# Shaping a Nanobody Against an Archaeal DUF192 Protein

The target was a DUF192 domain-containing protein from Archaea, possibly a single domain of the full protein. Its binding site consisted mainly of loops, with contributions from strand and helix.

Target sequence: MLIAALALVGAIPLSERLGGDDGGSGAHEARVTFDLPSGDLRIYCDIADDDFERTKGLMGRSELGDDEGMLFVYGEPRPVTMWMKDTSIPLDIVFISEDMKVIRVYEAPPGTGKPDNELELYPSGQPCLYVVEMNMGLADEHGIGPGTHVEIRT

Starting nanobody sequence: QVQLQESGGGLVQAGGSLRLSCAASGTILSDYDTGWYRQAPGKEREFVATILRDGDTNYADSVKGRFTISRDNAKNTVYLQMNSLKPEDTAVYYCAVWVLVNRALLDFKYYWGQGTQVTVSS

This is the structural model for those sequences.
Amino acid sequence: MLIAALALVGAIPLSERLGGDDGGSGAHEARVTFDLPSGDLRIYCDIADDDFERTKGLMGRSELGDDEGMLFVYGEPRPVTMWMKDTSIPLDIVFISEDMKVIRVYEAPPGTGKPDNELELYPSGQPCLYVVEMNMGLADEHGIGPGTHVEIRT
Amino acid sequence: QVQLQESGGGLVQAGGSLRLSCAASGTILSDYDTGWYRQAPGKEREFVATILRDGDTNYADSVKGRFTISRDNAKNTVYLQMNSLKPEDTAVYYCAVWVLVNRALLDFKYYWGQGTQVTVSS
């Protein structure tokens, strides 16, 4: 289940206001590495680690580099549900357990222009500690799926 | 008012089997995700198994191949079939459901049962 939301709140997160610049490919707070037999994939992520930042997610962004993403941090393992509210970038949604393994991956098309009751829900299916959002298709291209080991460096 | 009632716990020898039940009132379990969790004395509550709204199931690594979660929609009941039980499976087992209480905010509330004791003797 069942806590994660890209709910419309109408306010810019405090961290974004104080930083002033959170959009560039060189402005990232975390490195997520998927350990793969074919060679590691590294995704450089901004962090969403409070209710406000997690609600905003990638809303309003028009593009995301193929080595960029967002890392959602929950502090303790819990069921999480994501959606694509106000999100125009097609995304892979990757759920990661406290054991640092991928639980589940969804390919999520854009959600812009849809009312809330028509948005698809993407549940983790078990407690997770992190979610990574990245450009749709990367997980399939690189063979990322349940059981893939993940390293996170902040 | 959502209420969950677990039953089916007890004492069993290692290698044995038990079937737990979680009967719900005040909500329809097939509309939401339902799970089993367990807590051994002095340990944190840990995930055991989930059955999603769409029927997909998920298991903790420690129980895969031994435990099976299922749902009977007509009885509004979720089951946990536990086979090949080990002493380390000894715990209080809790049923939980996440109920969507505000879709505009994607806001969910957990409801928990009172728990049922499972004791596996060696």

Residues are numbered sequentially along each chain, without an antibody numbering scheme. All structures and binding effects were computed rather than measured.

At the outset, the binder's second complementarity-determining region (CDR2) met target Arg104 and Gly125, while its framework Phe47 rested on target Gln126 and Pro127. The contacts of CDR3 included target Pro79, Thr81, Trp83 and the stretch from Asp116 to Leu121. Each step altered the best design so far, called the parent sequence.

## Step 1. Gly35→Arg and Asp56→Ser

With Gly35→Arg in CDR1 and Asp56→Ser in CDR2, the nanobody was predicted to bind far less readily. Gly35 had made no steady target contact, whereas Asp56 had formed a salt bridge with target Arg104. The variant could not be placed reliably on the target. A bulky arginine may have been hard to accommodate in place of glycine, but the cause remained unresolved, and the starting sequence was kept.

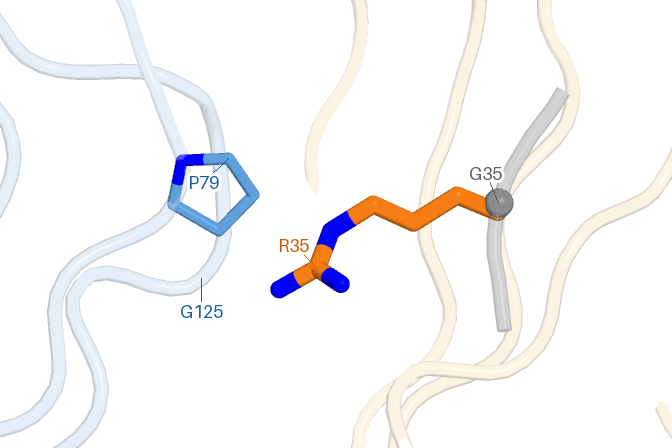
Gly35→Arg is shown with target Pro79 and Gly125, with the old side chain gray, the new one orange and target residues blue. These views use one predicted model apiece and draw its polar contacts as dashes; the text goes by what most predictions agree on, which may be fewer bonds.

## Step 2. Asn58→Leu and Lys109→Glu

The variant carrying Asn58→Leu in CDR2 and Lys109→Glu in CDR3 was a stronger predicted binder. Asn58 had hydrogen-bonded to target Arg104; leucine instead packed against that residue and Gly125. Elsewhere, binder Arg103 gained packing with target Asp116, and binder Leu106 lost it with target Leu121.

Neither residue at position 109 made steady contact, so nonpolar packing by Leu58 was the likelier explanation, although it was not tested alone. Both substitutions entered the parent sequence.

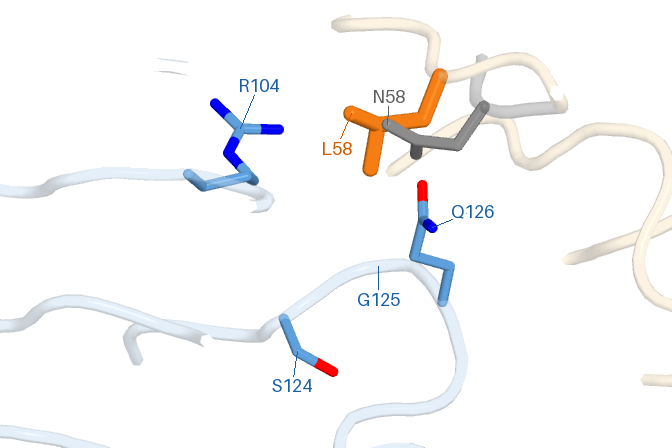
Asn58→Leu is shown with target Arg104, Ser124, Gly125 and Gln126.

## Step 3. Tyr59→Phe and Leu106→Val

The computed outcome of Tyr59→Phe in CDR2 and Leu106→Val in CDR3 was strongly negative for binding. Position 59 only grazed target Gln126 in either form. Leu106 had lain against target Met82 and Trp83, but the shorter valine retained only Trp83, suggesting a loss of useful hydrophobic contact. Neither substitution was kept.

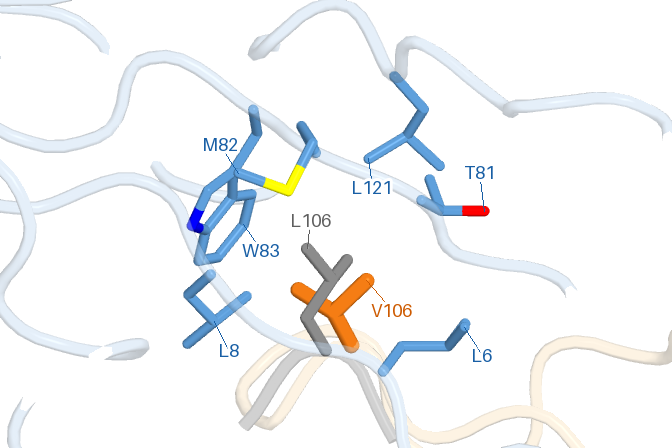
Leu106→Val is shown with target residues including Thr81, Met82, Trp83 and Leu121.

## Step 4. Leu52→Met and Arg53→Pro

With Leu52→Met and Arg53→Pro in CDR2, the modelled binder fell far short of the parent sequence. Methionine kept leucine's contact with target Pro123 and added Arg104 and Gly125, while proline lost arginine's faint contact with target Leu121. These contacts did not explain so large a decline; proline may have strained the loop backbone. The pair was discarded.

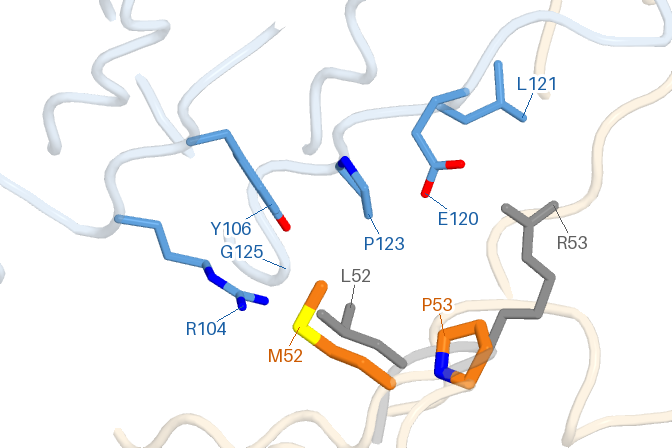
Leu52→Met and Arg53→Pro are shown with target residues including Arg104, Leu121, Pro123 and Gly125.

## Step 5. Thr50→Asn and Ala104→Gly

After Thr50→Asn in CDR2 and Ala104→Gly in CDR3, the nanobody was expected to bind less readily. Asparagine preserved threonine's hydrogen bond to the backbone of target Gly125 but lost its packing there. Binder position 104 still brushed target Trp83 and Asp116, though no longer Lys85.

The binder shifted, bringing its Leu52 against target Gly125 and its Leu58 against target Gln126. A poorer fit at position 50 or a more flexible CDR3 could have been responsible. The parent sequence stood.

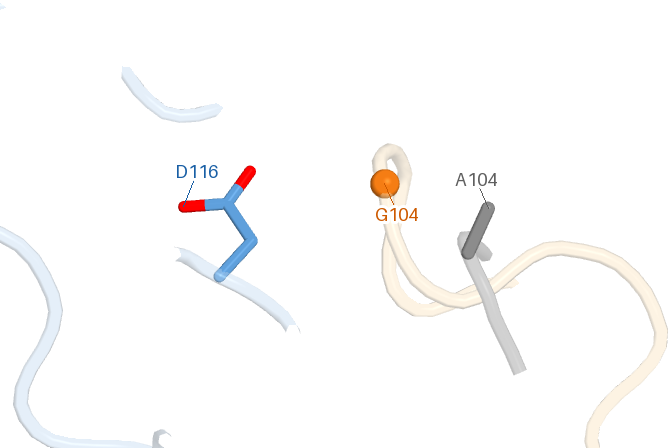
Binder Ala104→Gly is shown with target Asp116.

## Step 6. Trp98→Phe and Leu106→Met

The CDR3 variant Trp98→Phe with Leu106→Met was a much weaker predicted binder. Phenylalanine, like tryptophan, rested on target Pro79. Methionine kept target Trp83 and reached Thr81 and Leu121, but lost Met82, as valine had. That shared loss suggested that leucine's shape suited this patch, although the smaller ring at position 98 may also have mattered. Both changes were dropped.

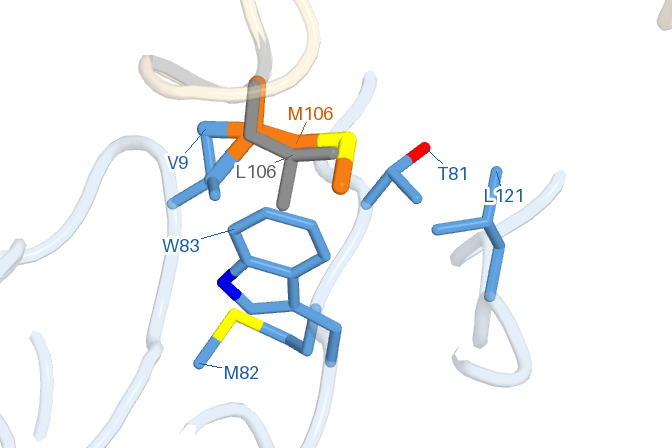
Leu106→Met is shown with target residues including Thr81, Met82, Trp83 and Leu121.

## Step 7. Ala104→Glu and Leu105→Tyr

For Ala104→Glu and Leu105→Tyr in CDR3, the computed effect on binding was essentially flat. Glutamate, like alanine, only skimmed target Trp83, Lys85 and Asp116, and position 105 made no steady contact in either form. Binder Leu106 gained packing with target Leu121. The two substituted positions seemed peripheral enough to accept larger side chains, but the parent sequence was retained.

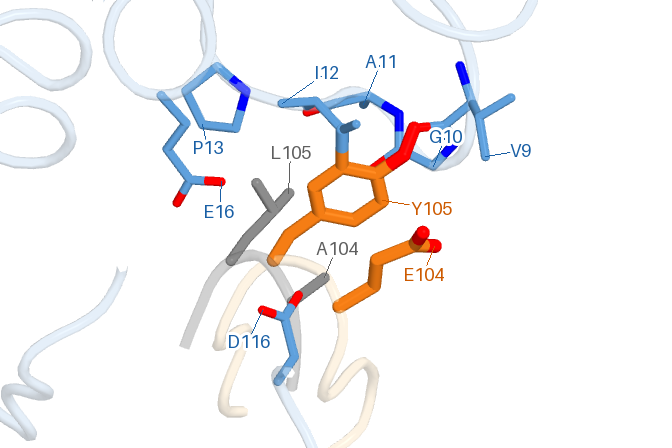
Ala104→Glu and Leu105→Tyr are shown with target Val9 to Pro13, Glu16 and Asp116, with the old binder laid onto the new pose.

## Step 8. Leu58→Ala and Tyr110→Arg

With Leu58→Ala in CDR2 and Tyr110→Arg in CDR3, the binder was predicted to underperform the parent sequence. Alanine gave up leucine's packing against target Arg104 and Gly125, leaving only glancing contacts with Arg104 and Gln126. Arginine lost the contact that tyrosine had made with target Pro79.

Binder Tyr37 also left target Pro127, while binder Leu106 gained target Thr81 and Leu121. The lost packing probably outweighed these gains, and the variant was set aside.

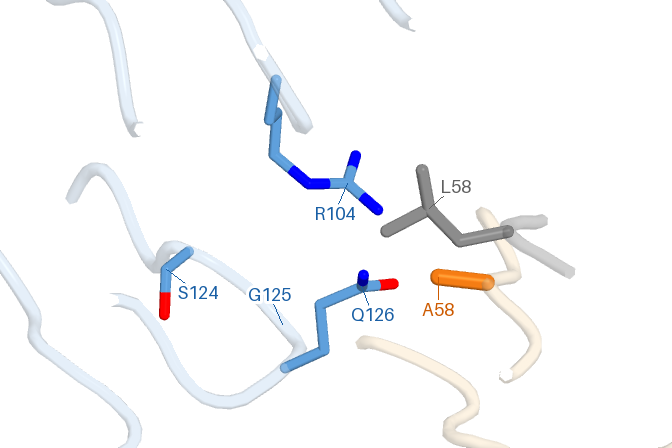
Leu58→Ala is shown with target Arg104, Ser124, Gly125 and Gln126.

## Step 9. Leu52→Ile and Leu58→Thr

Given Leu52→Ile and Leu58→Thr in CDR2, the modelled nanobody bound far less readily. Position 52 moved from target Pro123 to Arg104, and position 58 from target Arg104 and Gly125 to Gln126. Binder Arg103 also stopped packing against target Asp116. Both new side chains branch next to the backbone, which may have changed how CDR2 sat on the surface. Neither was adopted.

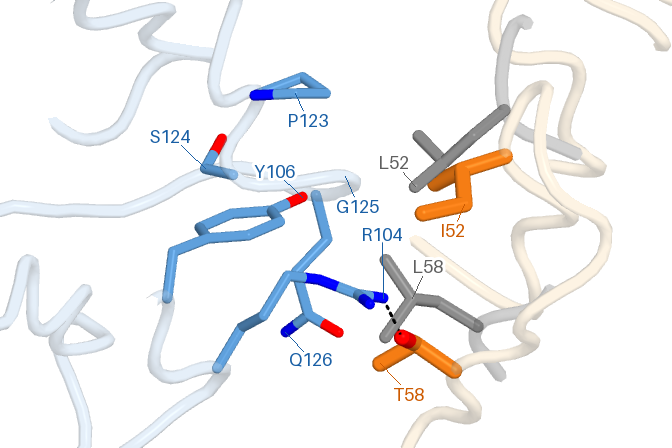
Leu52→Ile and Leu58→Thr are shown with target Arg104, Tyr106 and Pro123 to Gln126.

## Step 10. Arg103→Phe and Tyr110→Asn

The CDR3 substitutions Arg103→Phe and Tyr110→Asn gave a weaker predicted binder. Arg103 had hydrogen-bonded to the backbone of target Asp116 and Leu119 while lying against Asp116, Asn117 and Leu121. Phenylalanine contacted target Trp83, Asp116 and Asn117, but its ring could not supply those bonds. Asn110 lost target Pro79, and the binder shifted position. Either loss could have contributed, and the parent sequence remained.

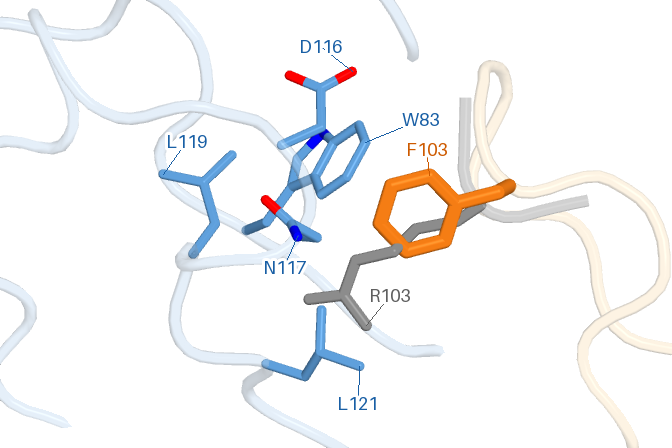
Arg103→Phe is shown with target Trp83, Asp116, Asn117, Leu119 and Leu121.

## Step 11. Leu52→Gly and Phe108→Leu

The computed result of Leu52→Gly in CDR2 and Phe108→Leu in CDR3 was sharply negative for binding. Leu52 had rested on target Pro123, and Phe108 on target Thr81. No dependable binding arrangement emerged, so the new contacts were unknown. Trimming nonpolar surface from both loops may have removed too much support. The pair was rejected.

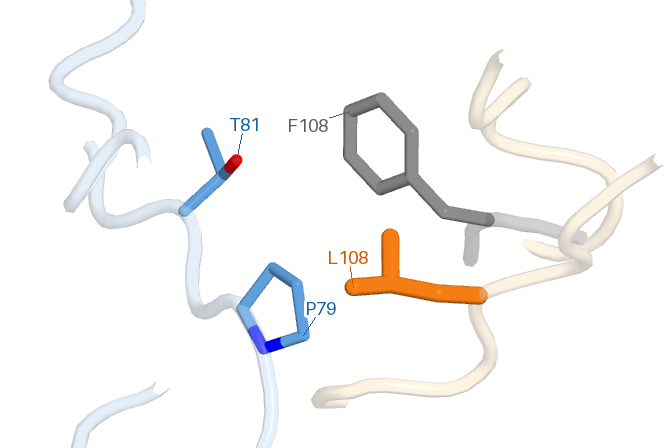
Phe108→Leu is shown with target Pro79 and Thr81, with the variant laid onto the earlier design's pose.

## Step 12. Asp56→Tyr and Tyr110→Phe

With Asp56→Tyr in CDR2 and Tyr110→Phe in CDR3, the nanobody was predicted to outbind the parent sequence. Tyr56 replaced the salt bridge to target Arg104 with packing, plausibly because an aromatic ring can lie favorably against arginine. Binder Leu58 lost its own packing there.

Phe110 stayed on target Pro79, indicating that this contact did not need tyrosine's hydroxyl. The gain could not be assigned to either substitution alone, and both joined the parent sequence.

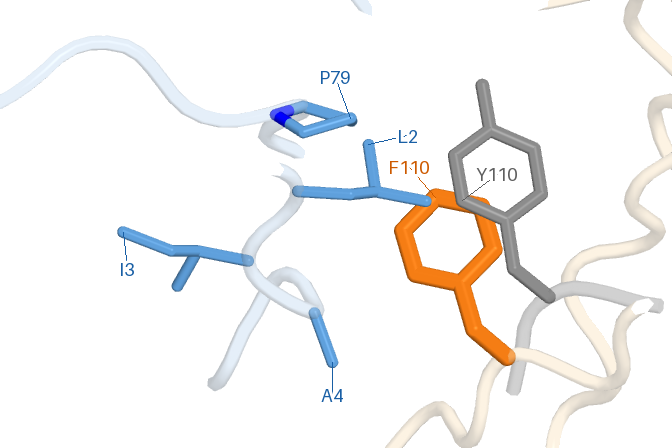
Tyr110→Phe is shown with target Leu2, Ile3, Ala4 and Pro79.

## Step 13. Thr50→Leu and Ala104→Ser

Carrying Thr50→Leu in CDR2 and Ala104→Ser in CDR3, the nanobody was expected to bind far less readily. Its placement on the target became uncertain. Ala104 had been marginal to the interface, whereas Thr50 had both packed against target Gly125 and hydrogen-bonded to its backbone. Leucine, larger and lacking a hydroxyl, was therefore the likelier cause. Neither change was retained.

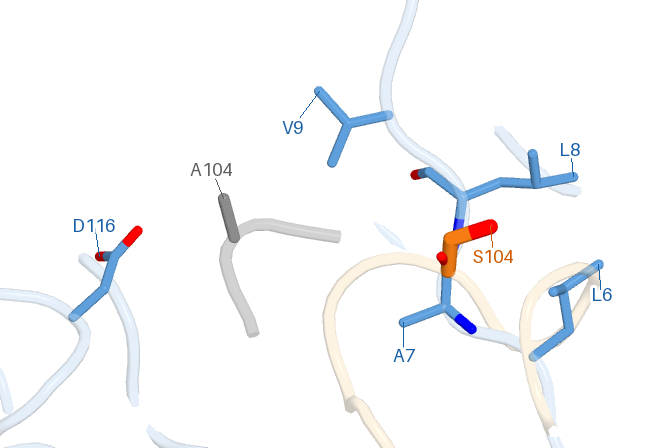
Ala104→Ser is shown with target Leu6 to Val9 and Asp116, with the variant laid onto the earlier design's pose.

## Step 14. Thr50→Ile and Tyr56→His

The CDR2 variant Thr50→Ile with Tyr56→His was a far weaker predicted binder. It yielded no trustworthy complex. Isoleucine branches like threonine but has no hydroxyl to offer the backbone of target Gly125, and histidine has a smaller ring than tyrosine to offer target Arg104. Either difference might have mattered, and the parent sequence was unchanged.

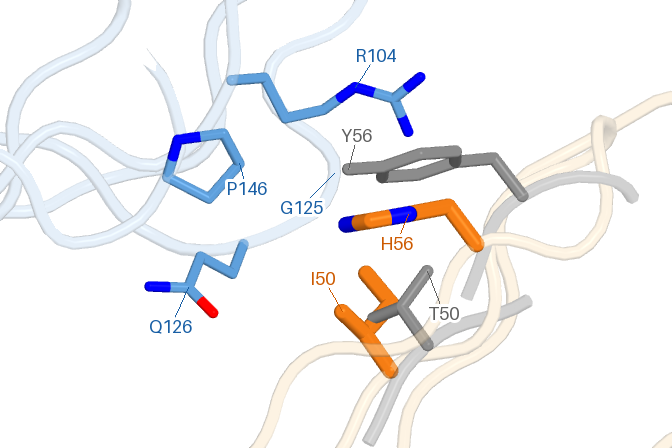
Thr50→Ile and Tyr56→His are shown with target Arg104, Gly125, Gln126 and Pro146.

## Step 15. Asp33→Ser and Thr50→Tyr

For Asp33→Ser in CDR1 and Thr50→Tyr in CDR2, the computed outcome was strongly unfavorable. The binder again lacked a reliable position on the target. Asp33 had only brushed target Pro123, so suspicion fell on the large tyrosine ring, introduced where threonine had fitted against target Gly125. The variant was discarded.

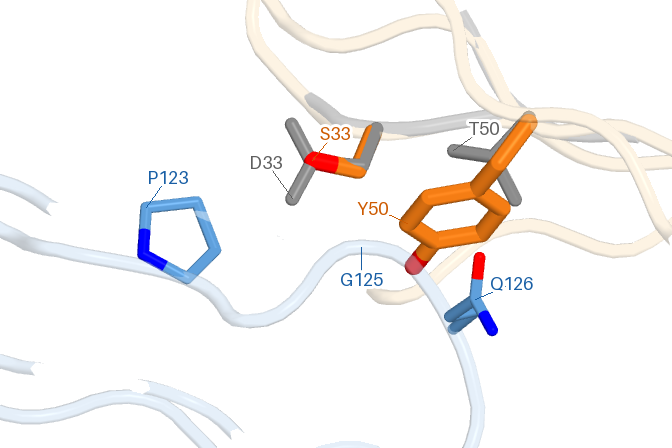
Asp33→Ser and Thr50→Tyr are shown with target Pro123, Gly125 and Gln126, with the variant laid onto the earlier design's pose.

## Step 16. Leu52→Val and Asp107→Gln

With Leu52→Val in CDR2 and Asp107→Gln in CDR3, the binder roughly matched the parent sequence in predicted binding. Valine exchanged packing against target Pro123 for light contacts with Arg104, Pro123 and Gly125. Position 107 made no steady contact before or after. Close packing at position 52 thus seemed dispensable, at least with Tyr56 present. The parent sequence was kept.

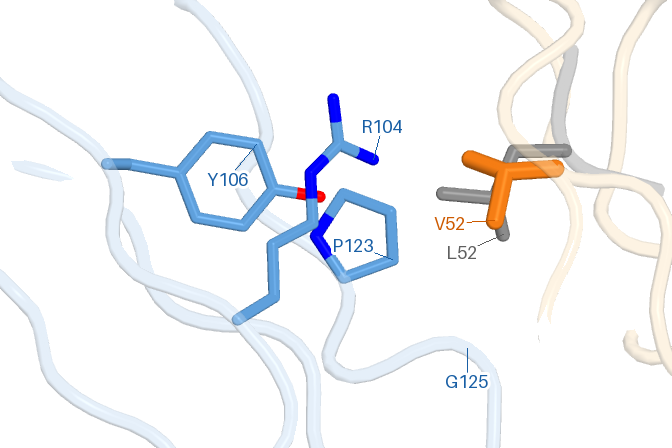
Leu52→Val is shown with target Arg104, Tyr106, Pro123 and Gly125.

## The final design and what the target favored

The best design came from step 12 and carried Asp56→Tyr, Asn58→Leu, Lys109→Glu and Tyr110→Phe. It was predicted to bind far better than the starting nanobody, with moderate confidence in the modelled interface.

Final sequence: QVQLQESGGGLVQAGGSLRLSCAASGTILSDYDTGWYRQAPGKEREFVATILRDGYTLYADSVKGRFTISRDNAKNTVYLQMNSLKPEDTAVYYCAVWVLVNRALLDFEFYWGQGTQVTVSS

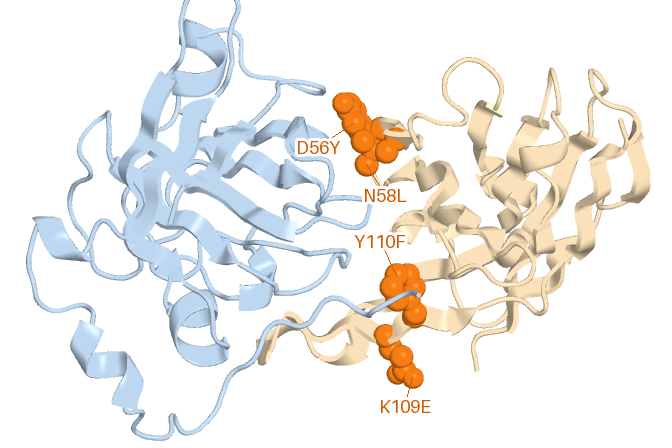
The final complex is shown with the target pale blue, the binder pale orange and side chains that differ from the start as orange spheres.

In CDR2, the predictions favored a small hydrogen-bonding threonine at position 50 against target Gly125, tyrosine at 56 against target Arg104, and leucine at 58 against target Ile103 and Gly125. Binder Asp54 supplied a salt bridge to target Arg104. In the framework, aromatic Tyr37 and Phe47 covered target Pro127, and Asp61 paired with target Lys101, although it lay near the like-charged Asp99.

In CDR3, they favored aromatic Trp98 and Phe110 on target Pro79, Phe108 on target Thr81, nonpolar Leu106 on target Met82 and Trp83, and Arg103 donating hydrogen bonds to the target backbone. Binder positions 104, 105, 107 and 109 tolerated some change, as did 52 in the case of valine.

The predictions argued against replacing binder Thr50, Arg103 or Leu106, shortening Leu58, or removing the ring at 110, and suggested caution with bulk at 35 or a new proline or glycine in CDR2. Because every substitution was tested in a pair, these preferences remained inferences, best supported where several variants agreed.